The target is a GNAT acetyltransferase domain-containing protein from Marinobacterium stanieri. Its binding site combined a helical region, aromatic and polar side chains on strands, and the neighbouring loops. The binder was a 79-residue miniprotein that met this site with its own strands and loops.

Target sequence: MIRKAEARDAEAFCNVIRTSIIELCGLDHKGNKDILDEWLENKTVENCKKWILDECSNSFVAEKNGNIVGISHIGINGYLFLCYVLPCVKGLGIGGKLLSAAENSVTELGLMSISLQSTITAKGFYEHYGYIEDAELKNSLEYCKPIMK

Starting binder: MSEEEKAKEILEEIYKKYGKEKVLEALKKRKPIKYKEGGKTYLVSVYKDKLYIEILDKFGSLQSYISVPLENLGIKIED

Structure prediction before any mutation:
Amino acid sequence: MIRKAEARDAEAFCNVIRTSIIELCGLDHKGNKDILDEWLENKTVENCKKWILDECSNSFVAEKNGNIVGISHIGINGYLFLCYVLPCVKGLGIGGKLLSAAENSVTELGLMSISLQSTITAKGFYEHYGYIEDAELKNSLEYCKPIMK
Amino acid sequence: MSEEEKAKEILEEIYKKYGKEKVLEALKKRKPIKYKEGGKTYLVSVYKDKLYIEILDKFGSLQSYISVPLENLGIKIED
Repeated sequence: MIRKAEARDAEAFCNVIRTSIIELCGLDHKGNKDILDEWLENKTVENCKKWILDECSNSFVAEKNGNIVGISHIGINGYLFLCYVLPCVKGLGIGGKLLSAAENSVTELGLMSISLQSTITAKGFYEHYGYIEDAELKNSLEYCKPIMK
Repeated sequence: MSEEEKAKEILEEIYKKYGKEKVLEALKKRKPIKYKEGGKTYLVSVYKDKLYIEILDKFGSLQSYISVPLENLGIKIED
């Protein structure tokens, strides 16, 4: 079940982000401690609570059997900041539902497109959902999807 | 340094790079501006009566954000 994130979700929200980065994004960090430390530095419960409560963005959680197993976070400017699931639910379509909820939350704001920077790990995921790599340079990891009218 | 002062510094660097008139035109249309420096990405946008700067690290992760009333920056956006 997908729902809006609430302040009480901040710990689980943070855990999903950190666990997914550590366990699913090996292509990106390759187990390098310095890369992981820098990437995870601002992924704290306090920051997650701030992001969830931020009026200039929309945050979502996926619940399964009473547990939060996925999150997404999109700015009202059309920039998708976060879309992560726990390893235990990888490949079950939950990421797509979180992405759709985020996209739908900004569709009526007059935006031309939704933009993001993908991890290497998630390239196939975003391409599957209609995102196109936006840069002139190969392997930019910057993606864009037009908002259809 | 206050959020307002930091926002002004970031805007001045963006003005230098892209030209003040072009930057203000994009903000007037509520089009986000992407500015990269020092391994970070700054997304500058307008929502309601405020300017927002989202700061992304080199991994594309949201590090922090700044919000400042447009009035405090001398920026006018038409309805």

All structures and effects on binding were computed rather than measured, and may be mistaken. Every change was made in the binder, and each design was compared with its parent, the best design up to that point.

## Design 1: position 65

The first change was tyrosine 65 to lysine, on the fourth strand. The tyrosine had lain against target Asp54 and hydrogen-bonded to it. Predicted affinity increased greatly, and this design became the parent. Lys65 formed a salt bridge with that aspartate, which probably preferred a flexible, oppositely charged partner to a neutral ring.

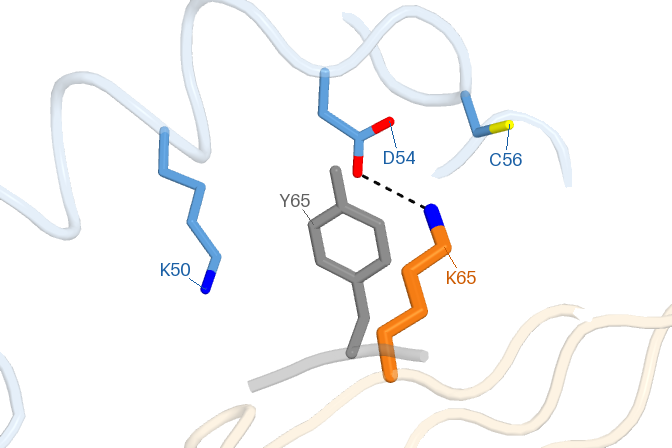
Tyrosine 65 to lysine near target Lys50, Asp54 and Cys56, with the old side chain gray, the new one orange and target residues blue. Each close-up shows one of several predicted models, with close polar atoms joined by dashes; the text follows the consensus of the predictions, so the two can differ.

## Design 2: position 62

Leucine 62, a loop residue that touched target Phe81 and made a backbone hydrogen bond to target Asn42, was changed to phenylalanine. Predicted affinity decreased, and the parent was kept. The ring preserved both contacts and reached target Trp51, while binder Ser61 gained a hydrogen bond to target Trp39. These gains did not explain the loss; the rigid ring may have fitted less comfortably.

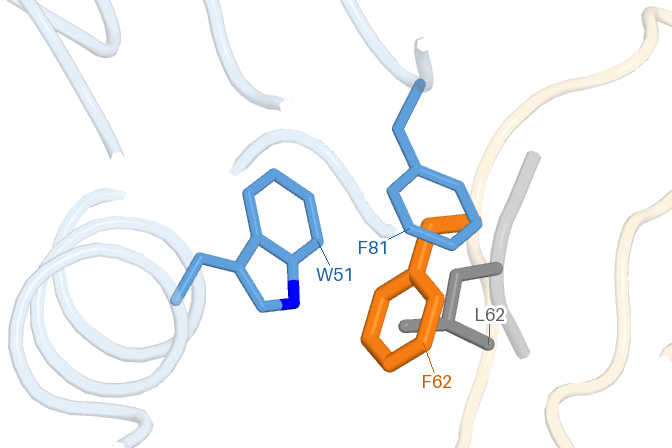
Leucine 62 to phenylalanine, with target Trp51 and Phe81.

## Design 3: positions 54 and 59

This design combined glutamate 54 to phenylalanine with phenylalanine 59 to glutamate. On the third strand, Glu54 had hydrogen-bonded to target Asn77 and touched target Phe81. The loop residue Phe59 had rested on target Ile35, Glu38 and Trp39.

A large decrease in predicted affinity ruled the pair out. The complex could not be modelled reliably, leaving the new contacts unknown. Losing the hydrogen bond, putting an acid on a largely hydrophobic patch, or both could have been responsible.

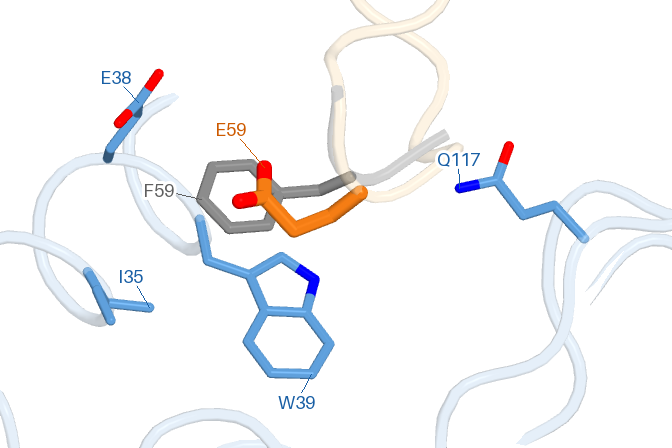
Phenylalanine 59 to glutamate, with target Ile35, Glu38, Trp39 and Gln117.

## Design 4: position 32

Proline 32, in a loop touching target Asn77, was changed to leucine. Predicted affinity increased, making this the new parent. Leu32 kept that contact and extended to target Tyr79, and binder Lys36 settled against target Glu142. The longer nonpolar side chain probably helped by covering part of the tyrosine ring.

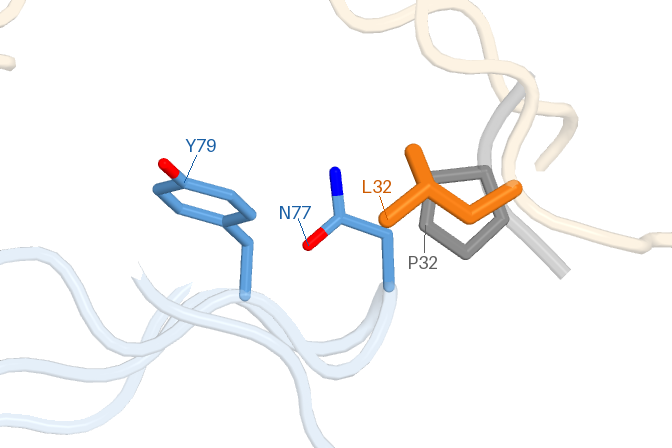
Proline 32 to leucine, with target Asn77 and Tyr79.

## Design 5: positions 61 and 63

Serine 61 to threonine was paired with glutamine 63 to arginine. The loop serine had hydrogen-bonded to target Lys43, and the strand glutamine had only grazed target Asn42. The pair decreased predicted affinity and was dropped.

Thr61 kept the hydrogen bond, both new residues lay against target Asn42, and Arg63 formed a salt bridge with target Glu41. Binder Lys31 also reached target Met112. The added contacts left the decrease unexplained, and neither change could be singled out.

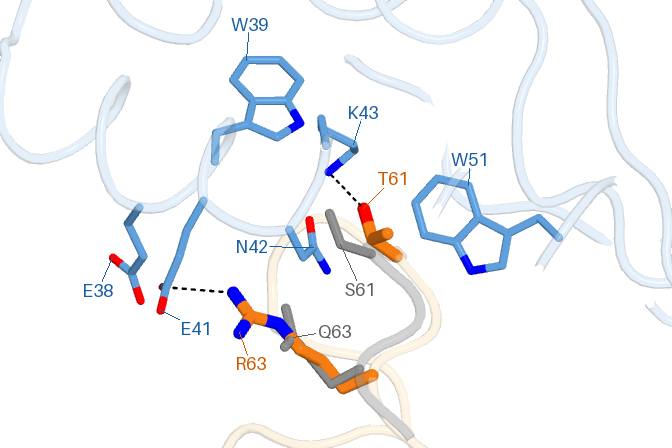
Serine 61 to threonine and glutamine 63 to arginine, with target residues including Glu41, Asn42 and Lys43.

## Design 6: position 59

Phenylalanine 59, which covered target Ile35, Glu38 and Trp39, was changed to aspartate. Predicted affinity decreased sharply, so the parent stood. Asp59 touched and hydrogen-bonded to target Trp39 and formed a salt bridge with target Lys43, but no longer met the other residues. Polar bonds apparently could not replace a ring spread over this helical patch, consistent with design 3.

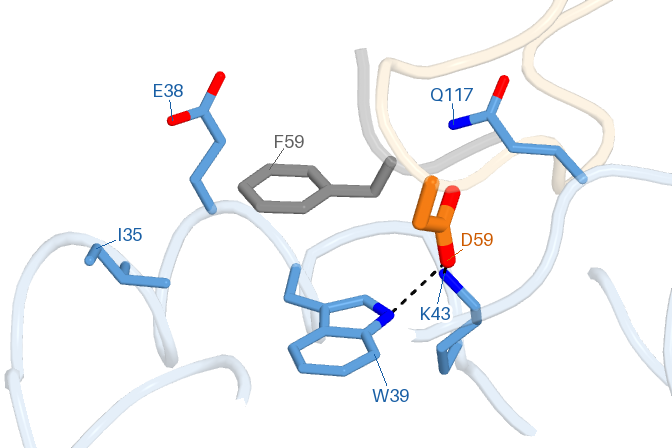
Phenylalanine 59 to aspartate, with target Ile35, Glu38, Trp39, Lys43 and Gln117.

## Design 7: position 58

Lysine 58 was changed to arginine. This loop residue had made a salt bridge with target Glu38 and a backbone hydrogen bond to target Gln117. Predicted affinity was essentially unchanged, and the lysine stayed. Arg58 reproduced both interactions, suggesting that either positive side chain served.

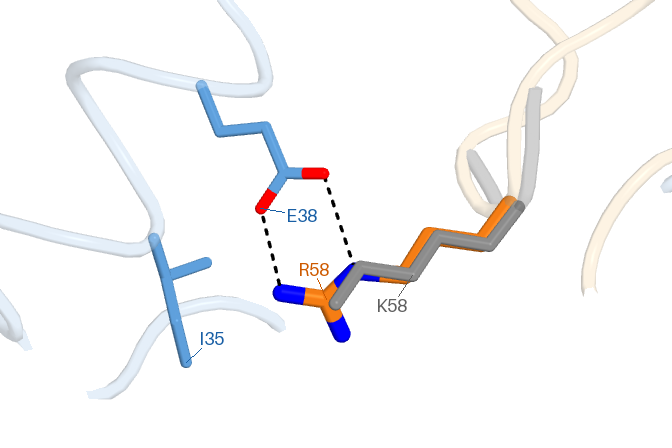
Lysine 58 to arginine, with target Ile35 and Glu38.

## Design 8: position 54

Glutamate 54, hydrogen-bonded to target Asn77, was changed to lysine. The result was a large decrease in predicted affinity, and the change was discarded. Lys54 instead bonded to the backbone of target Cys56 and touched target Phe81, while binder Lys36 lost its packing against target Glu142. The asparagine's amide probably needed a hydrogen-bond acceptor, which neither lysine nor the earlier phenylalanine offered.

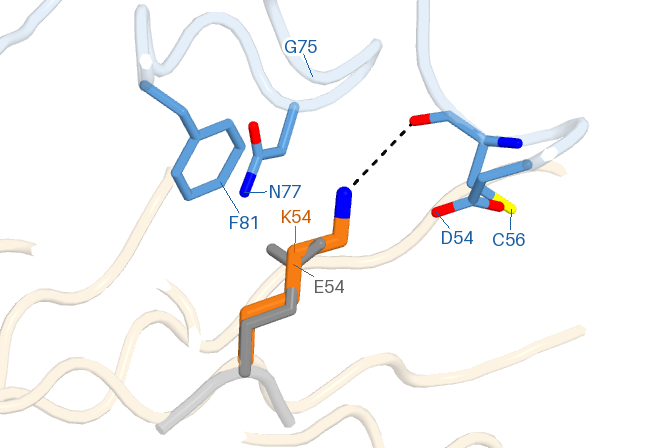
Glutamate 54 to lysine, with target residues including Cys56, Asn77 and Phe81.

## Design 9: positions 34 and 40

Lysine 34 to isoleucine was combined with lysine 40 to isoleucine. On the first strand, Lys34 had formed a salt bridge with target Glu142; on the second, Lys40 had no lasting target contact. Predicted affinity increased, and both changes passed into the new parent.

Ile34 gave up the salt bridge and lay against target Tyr79, while Ile40 remained out of contact. Further nonpolar cover for the tyrosine was a plausible cause, although neither change was tested alone.

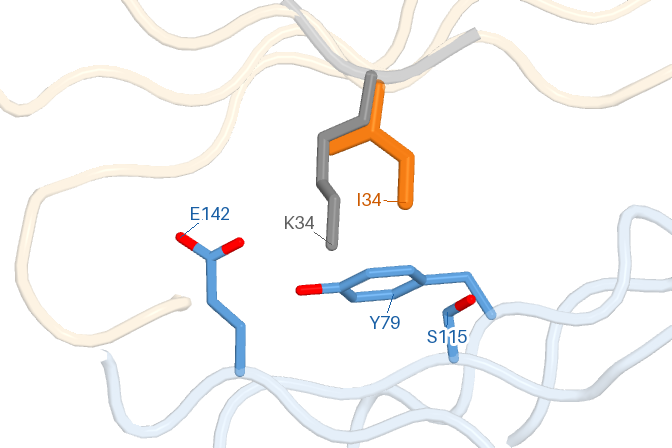
Lysine 34 to isoleucine, with target Tyr79, Ser115 and Glu142.

## Design 10: position 65

Lysine 65, the salt-bridge partner of target Asp54, was changed to arginine. This decreased predicted affinity, and the lysine was retained. Arg65 kept the bridge and added contact with target Cys56, but binder Ser45 lost touch with target Asn77. Charge alone was evidently insufficient; lysine's smaller tip may have fitted better.

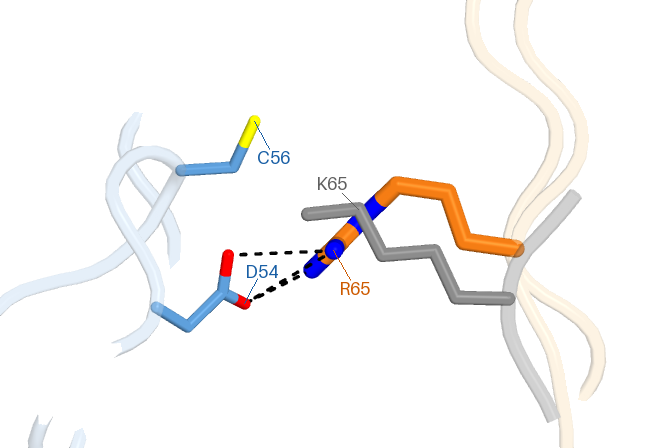
Lysine 65 to arginine, with target Asp54 and Cys56.

## Design 11: positions 47 and 60

The changes were tyrosine 47 to histidine and glycine 60 to asparagine. The strand tyrosine had rested on target Ile76, and the loop glycine had brushed target Gln117. Predicted affinity held about level, so the parent remained.

His47 still met target Ile76, while Asn60 touched target Gln117 and hydrogen-bonded to target Tyr79. Binder Lys58 lost its backbone bond to target Gln117, and binder Ser45 left target Asn77. Gains and losses may have cancelled.

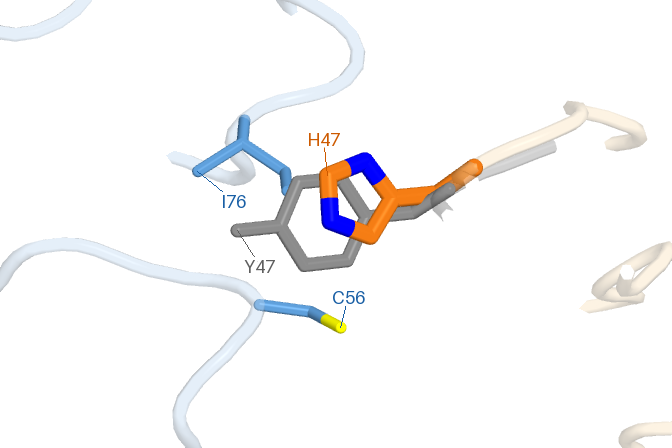
Tyrosine 47 to histidine, with target Cys56 and Ile76.

## Design 12: position 62

Leucine 62 to phenylalanine was tried in the current parent, where the leucine still contacted target Asn42 and Phe81. Predicted affinity decreased steeply, and the design was set aside. The ring again kept those contacts and added target Trp51, while binder Ser45 lost target Asn77. A decrease in a different background strengthened the inference that leucine's shape fitted better.

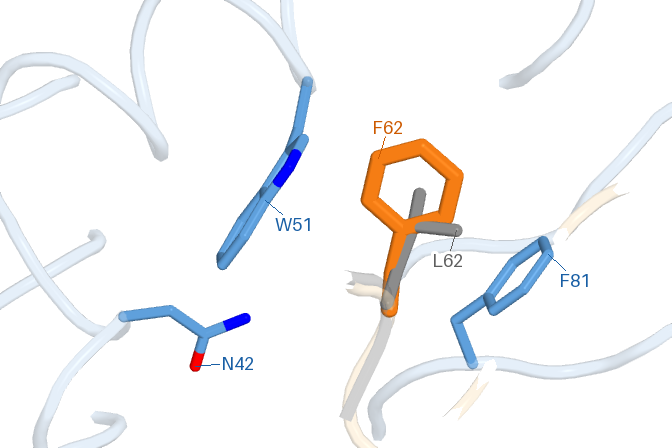
Leucine 62 to phenylalanine, with target Asn42, Trp51 and Phe81.

## Design 13: position 43

Leucine 43, on the second strand against target Tyr79 and Phe81, was changed to phenylalanine. The design was dropped after a large decrease in predicted affinity. Phe43 touched the same rings, but its neighbours' contacts shifted. Binder Glu54 and Leu62 gained target Phe81 and Trp51, respectively, while binder Ile34 and Lys36 lost packing on target Tyr79 and Glu142. The extra bulk may have pushed the first strand away.

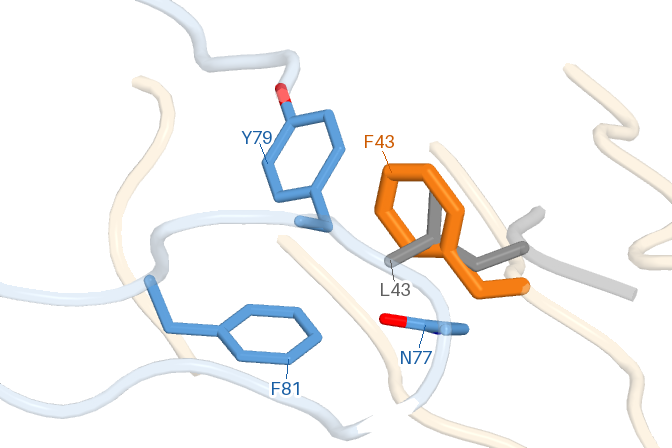
Leucine 43 to phenylalanine, with target Asn77, Tyr79 and Phe81.

## Design 14: positions 28 and 62

Lysine 28 to arginine accompanied leucine 62 to phenylalanine. The lysine, in the second helix, had no stable target contact; the leucine met target Asn42 and Phe81. Predicted affinity decreased greatly, and neither change was kept.

Arg28 stayed out of contact, Phe62 retained only the backbone bond to target Asn42, and binder Ser45 lost target Asn77. Given design 12, the phenylalanine was the likely cause.

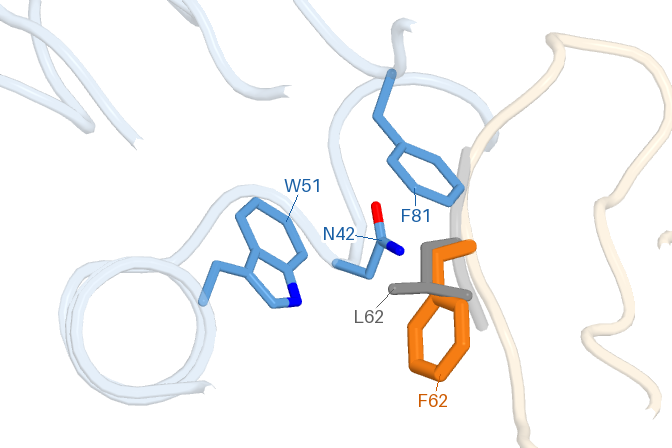
Leucine 62 to phenylalanine, with target Asn42, Trp51 and Phe81.

## Design 15: position 60

Glycine 60, in marginal contact with target Gln117, was changed to alanine. Predicted affinity barely moved, and the glycine stayed. The new methyl group rested on that glutamine, but the contact apparently added little.

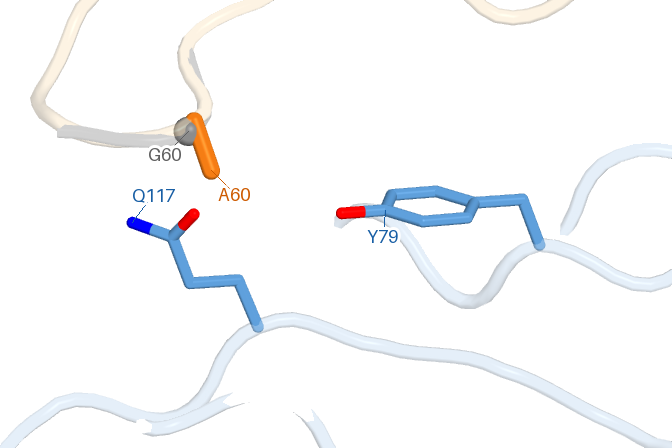
Glycine 60 to alanine, with target Tyr79 and Gln117.

## Design 16: position 49

Aspartate 49, a loop residue without persistent target contact, was changed to glycine. With predicted affinity about the same, the parent was kept. Gly49 was also out of contact. Binder Ser45 lost target Asn77, suggesting that this contact alone mattered little.

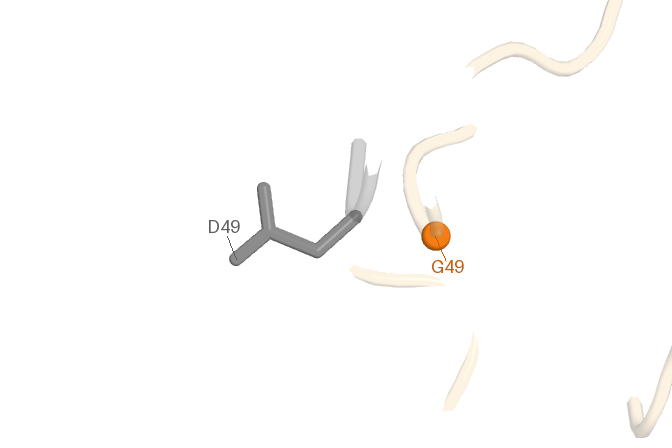
Aspartate 49 to glycine, with no target residue close enough to draw.

## Design 17: positions 64 and 76

Serine 64 to glutamate, on the fourth strand, was combined with lysine 76 to aspartate, in a loop. Neither original residue consistently touched the target. Predicted affinity showed no clear change, and the pair was not adopted. Neither acid engaged the target, which probably explained the tolerance.

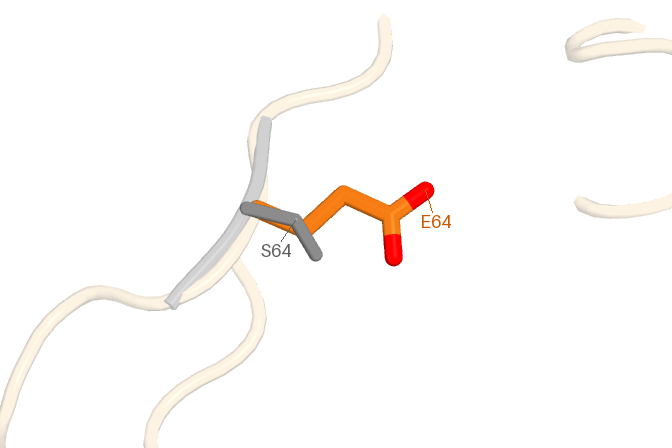
Serine 64 to glutamate, with no target residue close enough to draw.

## Design 18: positions 45 and 56

Serine 45 to tyrosine was paired with leucine 56 to phenylalanine. These strand residues had touched target Asn77 and the target's Tyr79 and Phe81 rings, respectively. A large decrease in predicted affinity left the parent in place.

Tyr45 still met target Asn77, but Phe56 kept only target Phe81. Binder Lys58 lost its salt bridge with target Glu38, and binder Leu62 lost target Asn42 and Phe81. One or both rings probably displaced that binder loop.

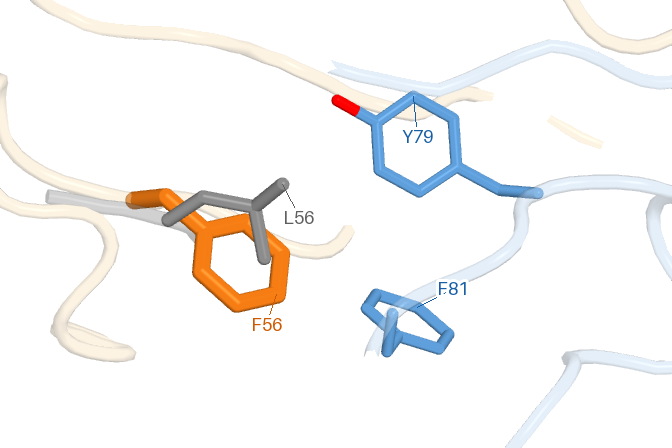
Leucine 56 to phenylalanine, with target Tyr79 and Phe81.

## What the predictions favored

Design 9 was the best overall, with a confidently modelled interface and a large increase in predicted affinity over the start. It carried proline 32 to leucine, lysine 34 to isoleucine, lysine 40 to isoleucine and tyrosine 65 to lysine.

Final binder: MSEEEKAKEILEEIYKKYGKEKVLEALKKRKLIIYKEGGITYLVSVYKDKLYIEILDKFGSLQSKISVPLENLGIKIED

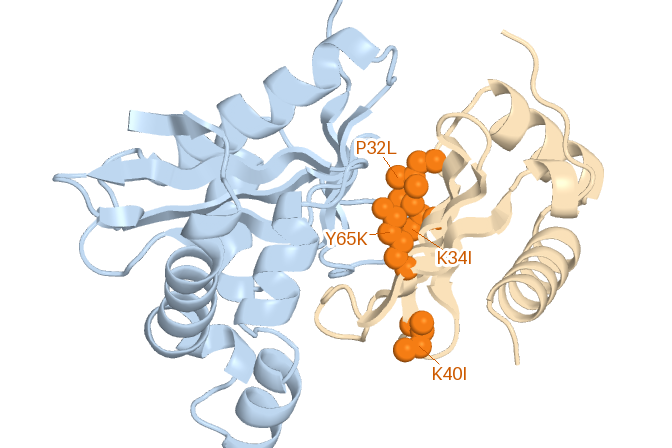
The final complex, with the target pale blue, the binder pale orange and the side chains that differ from the start as orange spheres.

The predictions favored branched aliphatic side chains around target Tyr79 and Phe81, supplied by binder Leu32, Ile34, Leu43, Leu56 and Leu62. The target's helical patch at Ile35 and Trp39 suited the ring of binder Phe59. Among polar partners, they favored lysine at binder position 65 for target Asp54, glutamate at 54 for target Asn77, and either lysine or arginine at 58 for target Glu38. Binder Lys36, Tyr52 and Ser61 also contacted the target but were never varied alone.

The predictions argued against phenylalanine at binder positions 43 and 62, paired aromatics at 45 and 56, an acid at 59, lysine at 54 and arginine at 65. Side chains of suitable size and chemistry appeared to matter more than additional contacts.